# Minibinder mutants against tRNA pseudouridine synthase A

The target was tRNA pseudouridine synthase A from Bartonella tribocorum.

Target sequence: MSRFKLTLEYDGSNYAGWQRQAKLHTIQGALEQAIFRFSGQQLTITTAGRTDAGVHATGQVAHVDFIKNWPPHTVRDALNALLRQQSEAISILNVENVPDDFDARFSAIKRHYLFKILNRRSPPALNAKRVWWIPKPLNAQAMHEAAQKLVGQHDFTTFRSAHCQAKSPIRTLERLDIQKEGEEIFIYAKARSFLHHQIRSFAGSLMEVGIGRWTAQDLEAALHAKDRKRCGVVAPPSGLYLTKVEY

Starting binder: MSEDDREMYFAAILLSILKRRAKADEEDIQKKIEKVKELAKKEGKLEDYEEPEREAEKRYGAVIKRMNKEQLKRLIKSALKFLEEDKGIN

A model of the two together, with the target as the first chain:
Amino acid sequence: MSRFKLTLEYDGSNYAGWQRQAKLHTIQGALEQAIFRFSGQQLTITTAGRTDAGVHATGQVAHVDFIKNWPPHTVRDALNALLRQQSEAISILNVENVPDDFDARFSAIKRHYLFKILNRRSPPALNAKRVWWIPKPLNAQAMHEAAQKLVGQHDFTTFRSAHCQAKSPIRTLERLDIQKEGEEIFIYAKARSFLHHQIRSFAGSLMEVGIGRWTAQDLEAALHAKDRKRCGVVAPPSGLYLTKVEY
Amino acid sequence: MSEDDREMYFAAILLSILKRRAKADEEDIQKKIEKVKELAKKEGKLEDYEEPEREAEKRYGAVIKRMNKEQLKRLIKSALKFLEEDKGIN
């Protein structure tokens, strides 16, 4: 029996999120089915972070324990073949053996997210479910300057979902940077962990700054109000990507 | 029981198992486990806790038996840090 770390890419558009649920198509369910077909074992995988329905990943991490110690490349290639056979939008980017005390959830020290905005008048055709389309011009520099008010340790009550059940709304946001590249605006977020909807709520409120409806001072006041009613629109999941997990 | 409470309680169960296997008798670990269990009980019915206990055994039962004492201590440290920094339990 050996522990394997999986690095995953997936398009979450047609999935009911990561977490396995009865009668719903999920990333975890699809992976565990491929694992069963490969190994003959009904194994549970552990993930670094569950992603909501419609959220993507380019660097999700999970672990699984196989009874047989297959070569990592054999695991990668076999699982990818099985996933493709079922037309799953999931790819195993890397497989490696790890020590038994490695845990994809508990050992994680940082998560990186990217939120993608397509900022042009015309709607997307090729990546419609992989961006948030905003047809009105956005001031990315103003968004970036305002975002710095959110960096650091704060009570992020304003920016969590109504259904967020975390015991503490206190988080330390290490990075929140906005960069424009052509017609796209990228929001980079980094922290040990995030509240439910925190980044999508940031994206929605930063969009209000970008169109000129909010100032940086309005965003800072919203943060300190500690009131979800002061949050801007919650951005759709289509723009959100889990890009990296650090150990 | 909420998903967040389930995860918090799951971590406390894991800590209890690891603590016993590692013979780690630190009082602060035990206090943290008890605090988590108290908070989780406020949020759910008693029978809701049986599923996380079964899941912890399913996911960790075999692998914990393979760990040496240093590996057990590292996983304890990771689970404690998860409770403190991801869940706000001190």

All structures and effects described here were computed, and none was measured.

## 1. V63K

For the V63K mutant, the interface with the target was predicted to bind far worse. Binder Val63, in helix 3, had rested against target Asp100, and with lysine the binder could not be placed reliably. A long, charged side chain probably suited this spot poorly, despite the acid nearby. The starting design remained the template.

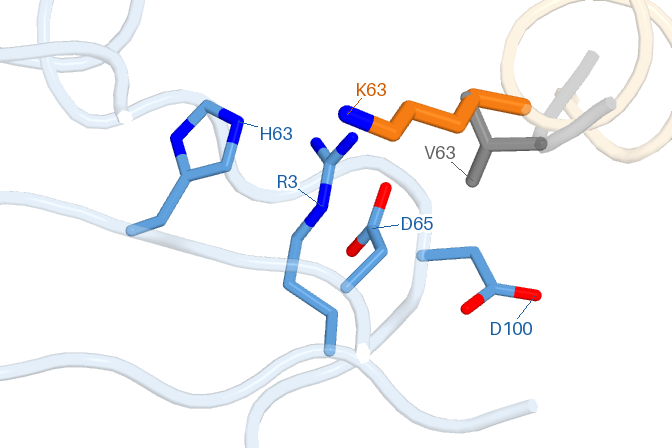
V63K laid onto the template's pose, with the old side chain gray, the new one orange, and target Arg3, His63, Asp65 and Asp100 blue. Each close-up shows one of several predicted models, with close polar atoms joined by dashes; the text counts only contacts that most of the models share.

## 2. D4V, L39Q, R66S

Following D4V, L39Q and R66S, the complex showed severely impaired predicted binding. Binder Asp4 (helix 1) had touched target Gln165, and Leu39 (helix 2) had grazed target Lys167. Binder Arg66 (helix 3) had lain against target Met1 and formed a salt bridge with Asp100, which serine cannot do. No dependable pose emerged, and the mutations' effects could not be separated.

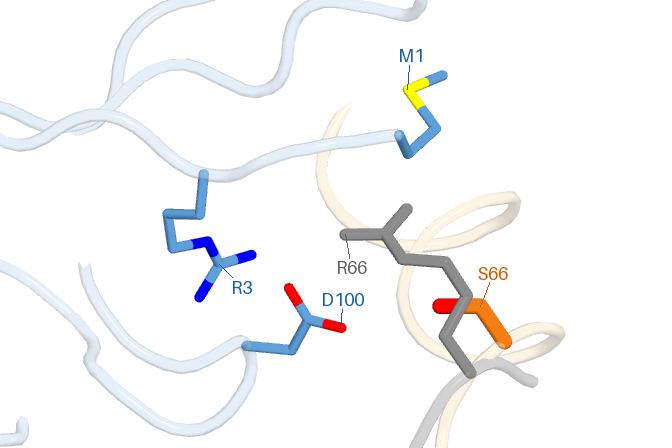
R66S with target Met1, Arg3 and Asp100.

## 3. E7G, M8E, S78I

Basically, E7G, M8E and S78I pushed predicted binding steeply downward. In binder helix 1, Glu7 had paired with target Arg50 and Arg105, while Met8 had leaned on target Lys167. Binder Ser78, in helix 4, had sat against target Phe106. The mutant's placement was uncertain. Helix-weakening glycine, charged glutamate and bulkier isoleucine were all plausible causes.

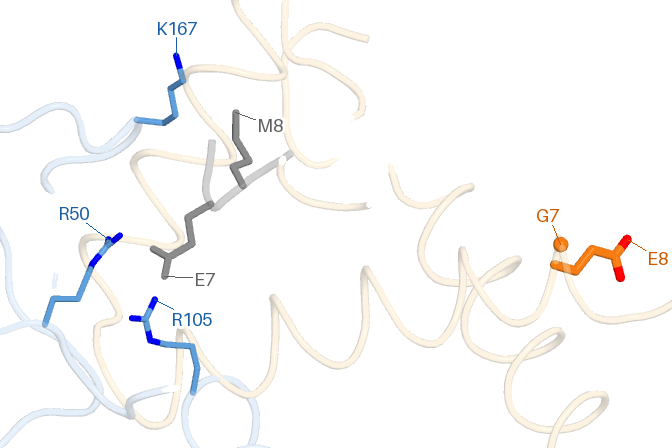
E7G and M8E laid onto the template's pose, with target Arg50, Arg105 and Lys167.

## 4. F82R

Mutant F82R was predicted to be strongly affinity-lowering. Binder Phe82, in helix 4, had nestled against target Arg105 and Phe106, and the mutant found no convincing pose. Losing the ring probably cost close nonpolar contact, and arginine would also have brought positive charge beside target Arg105.

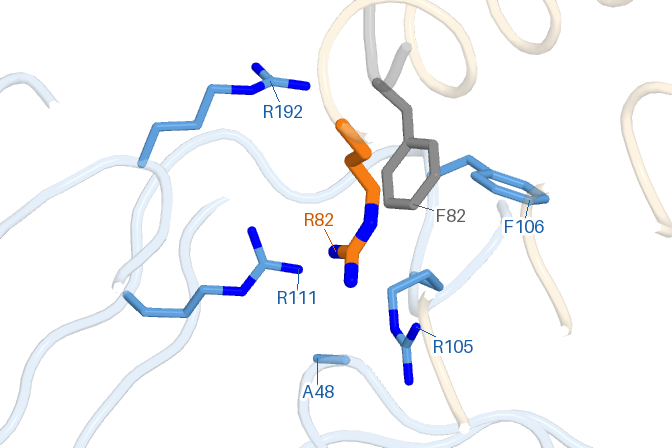
F82R laid onto the template's pose, with target Ala48, Arg105, Phe106, Arg111 and Arg192.

## 5. D4H

Bottom line on D4H: much poorer predicted binding. Binder Asp4 had only a simple contact with target Gln165, yet replacing it alone left the complex without a trustworthy arrangement. That contact did not explain so large a loss, although a small acid may have suited the positively charged surroundings.

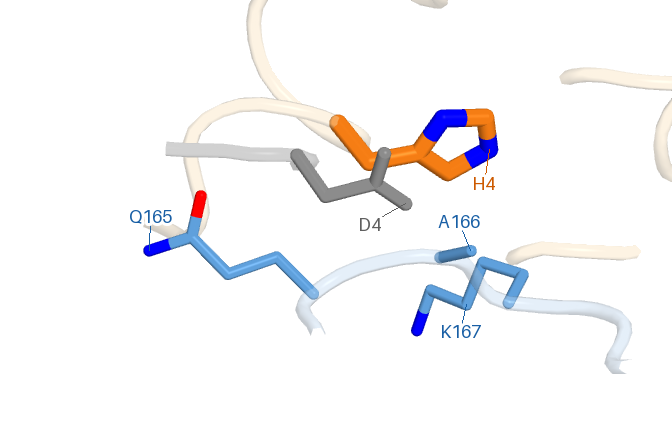
D4H with target Gln165, Ala166 and Lys167.

## 6. D4T, A62Y, R74Q

The model suggested that D4T, A62Y and R74Q left affinity far lower than before. The binder lost Asp4 again, gained a large ring in helix 3 where Ala62 had touched target Met1, and gave up the helix 4 arginine that had bridged to target Asp101. With the pose unresolved, no single mutation could be blamed.

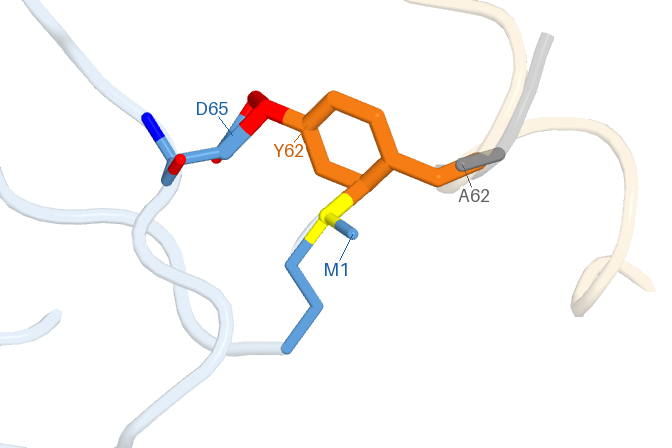
A62Y with target Met1 and Asp65.

## 7. K87M

For the K87M mutant, the interface was predicted to bind better, and it became the template. Binder position 87, in helix 4, only skimmed target Lys167 and Ser168 with either side chain, and binder Glu85 lost its salt bridge to target Arg192. The contacts therefore did not explain the gain. Removing a positive charge near target Lys167 may have eased repulsion.

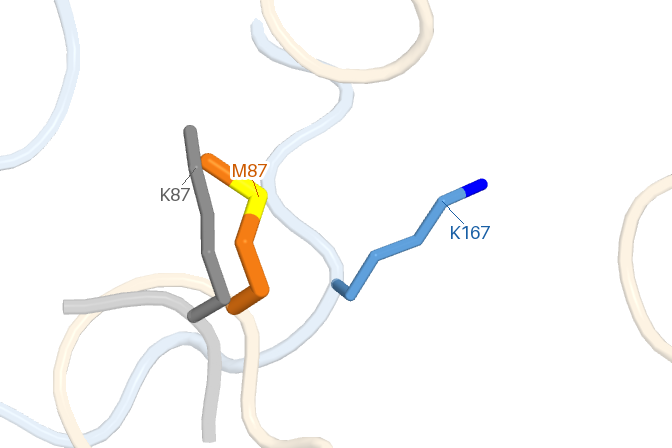
K87M with target Lys167.

## 8. D86S

Following D86S, the complex showed greatly impaired predicted binding. Binder Asp86, in helix 4, had made a salt bridge to target Arg192, a hydrogen bond to Ser193 and a backbone hydrogen bond with Arg171. The mutant could not be positioned with any certainty. Serine, short and neutral, was probably unable to sustain this polar network.

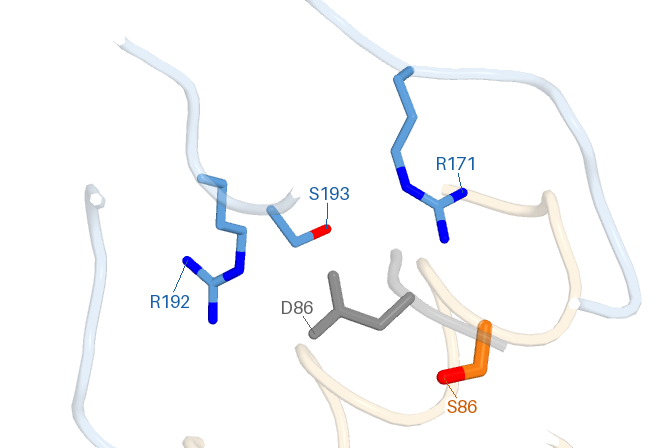
D86S with target Arg171, Arg192 and Ser193.

## 9. S78M

Basically, S78M drove predicted binding sharply downward. Binder Ser78 had sat directly against target Phe106, and methionine yielded no reliable complex. Although methionine often suits an aromatic neighbor, there was probably too little room here, which would also fit the earlier mutant carrying S78I.

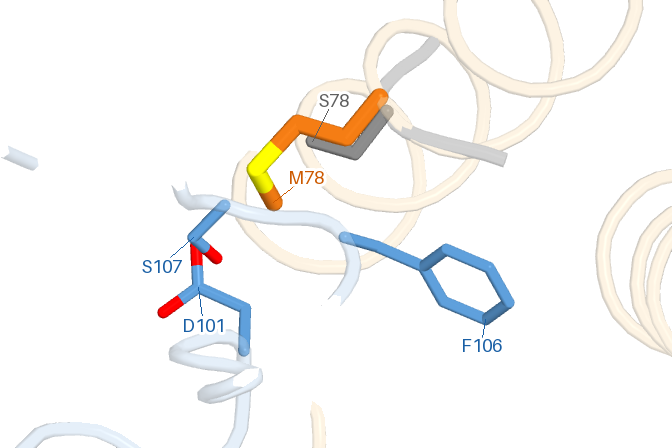
S78M with target Asp101, Phe106 and Ser107.

## 10. L75F, A79I, K81R

The mutant with L75F, A79I and K81R was predicted to be strongly affinity-enhancing, and became the template. All three positions lay in binder helix 4. Leu75 had only brushed target Asp101 and Asp103, whereas Phe75 settled against Asp103 and Phe106. Binder Ala79 had lacked a steady partner, whereas Ile79 reached target Phe106. Binder Arg81 lay more firmly against target Arg192 than lysine had, despite their like charges.

Elsewhere, binder Tyr60 added contact with target Asp103, binder Glu85 regained its bridge to target Arg192, and binder Gln71 lost a hydrogen bond to target Asp101. Fuller hydrophobic enclosure of target Phe106 was a plausible explanation, though no mutation was tested alone.

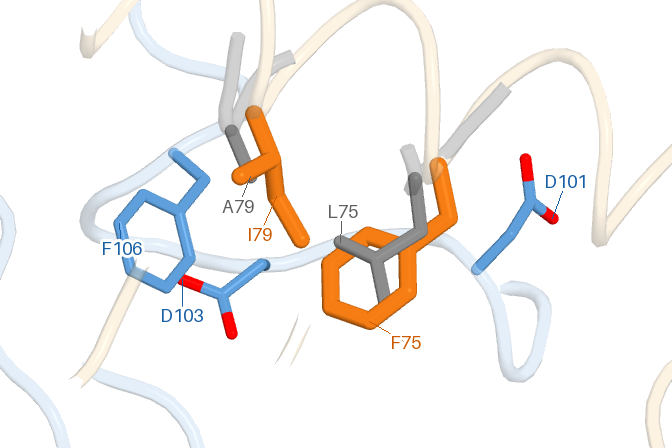
L75F and A79I with target Asp101, Asp103 and Phe106.

## 11. E7R, E43S, F75V

Bottom line on E7R, E43S and F75V: far poorer predicted binding. Binder Arg7 put a like charge beside target Arg50 and Arg105, where glutamate had formed salt bridges. In binder helix 2, Ser43 lost the bridge to target Lys167. Binder Val75 touched target Asp101 instead of Asp103 and Phe106. Charge repulsion, lost pairing and thinner packing could all have contributed.

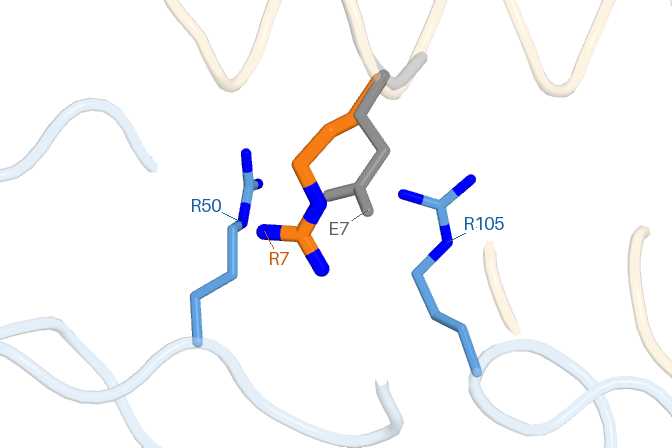
E7R with target Arg50 and Arg105.

## 12. E7V, F10M, E85M

The model suggested that E7V, F10M and E85M left affinity about where it was, so the template was kept. Binder Val7 gave up the salt bridges but touched target Arg105, while binder Asp4 picked up a bridge to target Arg50, perhaps compensating. Binder Met10 (helix 1) lost phenylalanine's faint contact with target Phe106, and binder Met85 stayed against target Arg192 without an ion pair. Neither glutamate appeared indispensable in this combination.

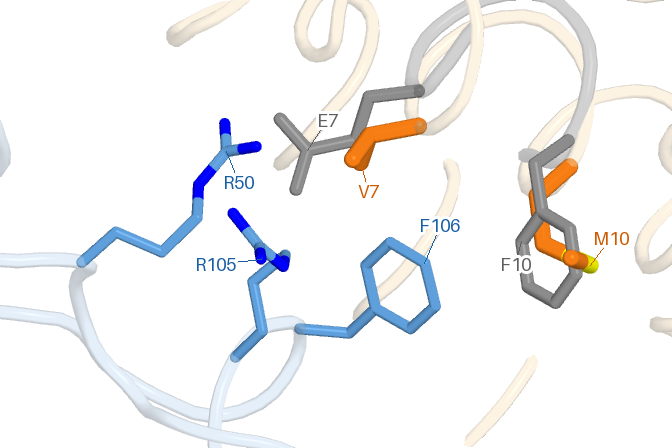
E7V and F10M with target Arg50, Arg105 and Phe106.

## 13. L14I, R66Y, D86E

For the L14I, R66Y and D86E mutant, the interface was predicted to bind worse. Binder Ile14 (helix 1) kept leucine's contact with target Phe106. Binder Tyr66 hardly reached target Asp100, losing the salt bridge and the Met1 contact. The longer binder Glu86 bridged to target Arg111 as well as Arg192 and made a backbone hydrogen bond with Arg171, but no longer hydrogen-bonded to Ser193. Binder Glu85 also lost its bridge to target Arg192. The new pairings apparently did not offset the losses.

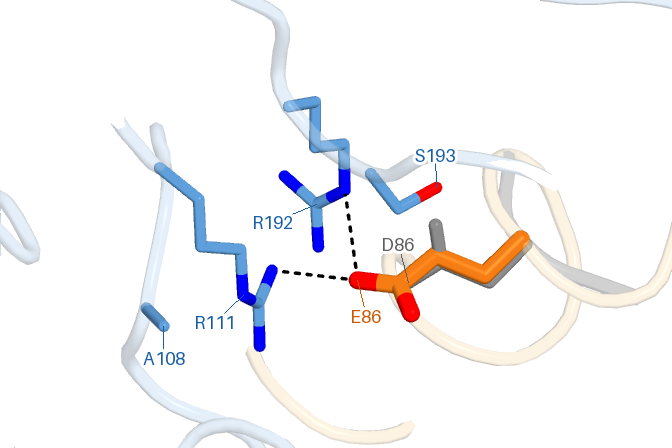
D86E with target Ala108, Arg111, Arg192 and Ser193.

## 14. E3A, D4H, F82L

Following E3A, D4H and F82L, the complex showed heavily impaired predicted binding. In binder helix 1, Ala3 lost a marginal contact with target Arg50, and His4 still touched target Gln165 and Ala166 but lacked aspartate's hydrogen bond to the Ala166 backbone. Binder Leu82 lay against target Arg105 and Phe106, while binder Asp86 lost its bridge to target Arg192. D4H was a likely contributor, having been damaging alone on an earlier template.

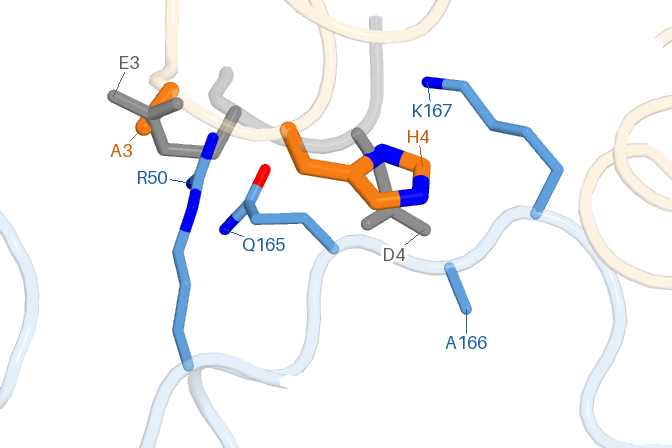
D4H and E3A with target Arg50, Gln165, Ala166 and Lys167.

## 15. A56V, R59Q, Q71E

Basically, A56V, R59Q and Q71E moved predicted binding neither way, and were not carried forward. In binder helix 3, position 56 remained without steady target contact, and Gln59 still touched target Thr44 but lost arginine's hydrogen bond to Thr46. Binder Glu71 (helix 4) stayed against target Asp101, now with a like charge near it and Asp100. Binder Glu7 lost its bridge to target Arg105. These changes seemed tolerable together, perhaps offset by added contact between binder Arg74 and target Asp101.

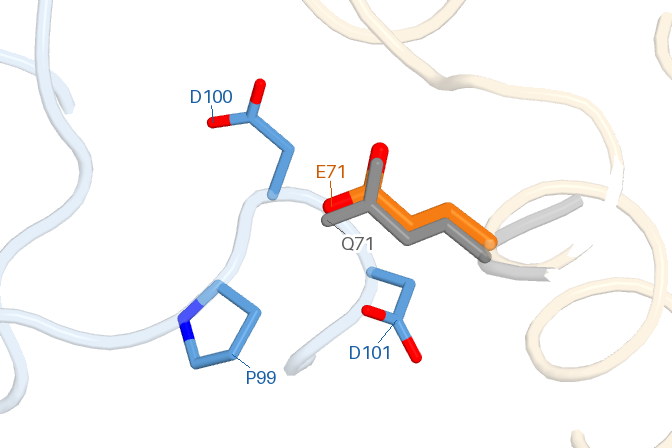
Q71E with target Pro99, Asp100 and Asp101.

## 16. E3Q, V63I, R81K

The mutant with E3Q, V63I and R81K was predicted to be roughly affinity-preserving, and the template stayed. Binder Gln3 only grazed target Arg50 and Gln165. Binder Ile63 kept valine's contact with target Asp100 and also reached Met1, suggesting that this site accepted a branched nonpolar residue more readily than lysine. Binder Lys81 still lay against target Arg192, although binder Glu85 lost its bridge there. Arginine at binder position 81 thus seemed dispensable.

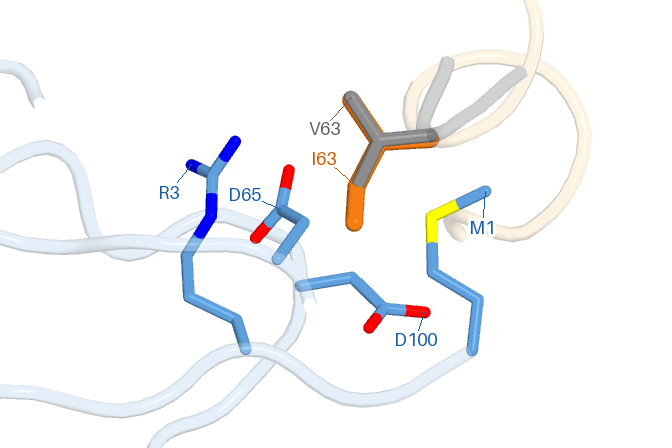
V63I with target Met1, Arg3, Asp65 and Asp100.

## 17. F75I

Bottom line on F75I: predicted binding essentially unaffected, so the template was retained. Binder Ile75 only lightly touched target Asp101, Asp103 and Phe106, the latter two of which phenylalanine had pressed against. Meanwhile, binder Ala62 gained contact with target Met1, and binder Gln71 and Arg74 added contacts with target Asp101, possibly compensating. An aromatic ring was apparently not required here.

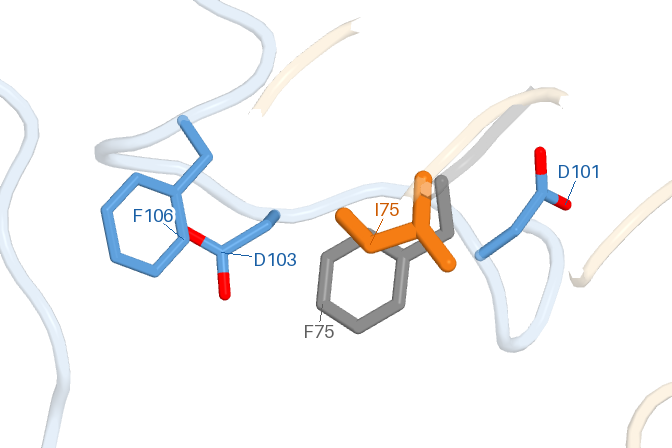
F75I with target Asp101, Asp103 and Phe106.

## 18. R66V

The model suggested that R66V left affinity lower than before. Binder Arg66 had stretched along target Met1 and Asp100 and formed a salt bridge with the latter, whereas valine scarcely reached Asp100. This lone mutation suggested that length and positive charge mattered here, consistent with the mutants carrying serine or tyrosine.

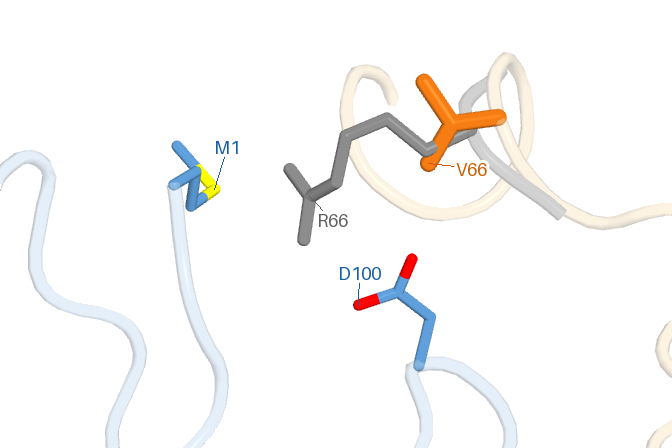
R66V with target Met1 and Asp100.

## Final design and what the target wants

The best design was mutant 10, carrying L75F, A79I, K81R and K87M. It was predicted to bind far better than the start, with a confidently modelled interface.

Final binder: MSEDDREMYFAAILLSILKRRAKADEEDIQKKIEKVKELAKKEGKLEDYEEPEREAEKRYGAVIKRMNKEQLKRFIKSILRFLEEDMGIN

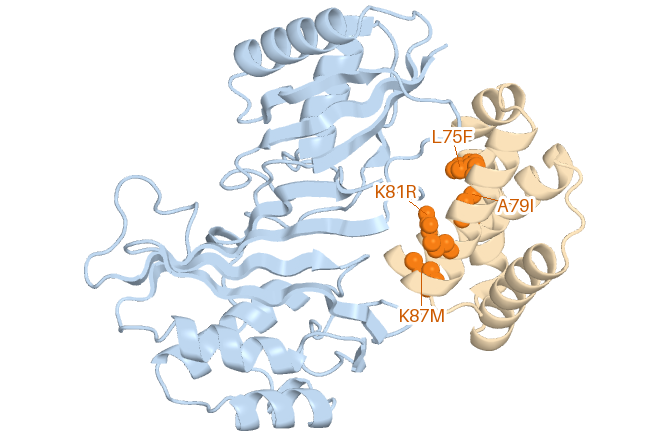
The whole final complex, with the target pale blue, the binder pale orange and side chains that differ from the start as orange spheres.

The predictions favored a close-fitting, largely hydrophobic pocket around target Phe106, formed by binder Ala11, Leu14, Phe75, Ser78, Ile79 and Phe82. Binder position 75 also accepted isoleucine, while 78 appeared to need a small side chain.

Around that pocket, they favored complementary polar residues: binder Asp86 facing target Arg192 and Ser193, binder Arg66 facing target Asp100, and binder Asp4 beside target Gln165 and Ala166. Valine or isoleucine suited binder position 63, and methionine was preferred to lysine at 87. Binder positions 7, 10, 59, 71, 81 and 85 tolerated some substitutions, though only combinations showed this.

The clearest changes to avoid, each predicted to weaken binding on its own, were histidine at binder position 4, lysine at 63, valine at 66, methionine at 78, arginine at 82 and serine at 86. Positive charge at binder position 7, facing target Arg50 and Arg105, also looked unfavorable, although it was never tested alone.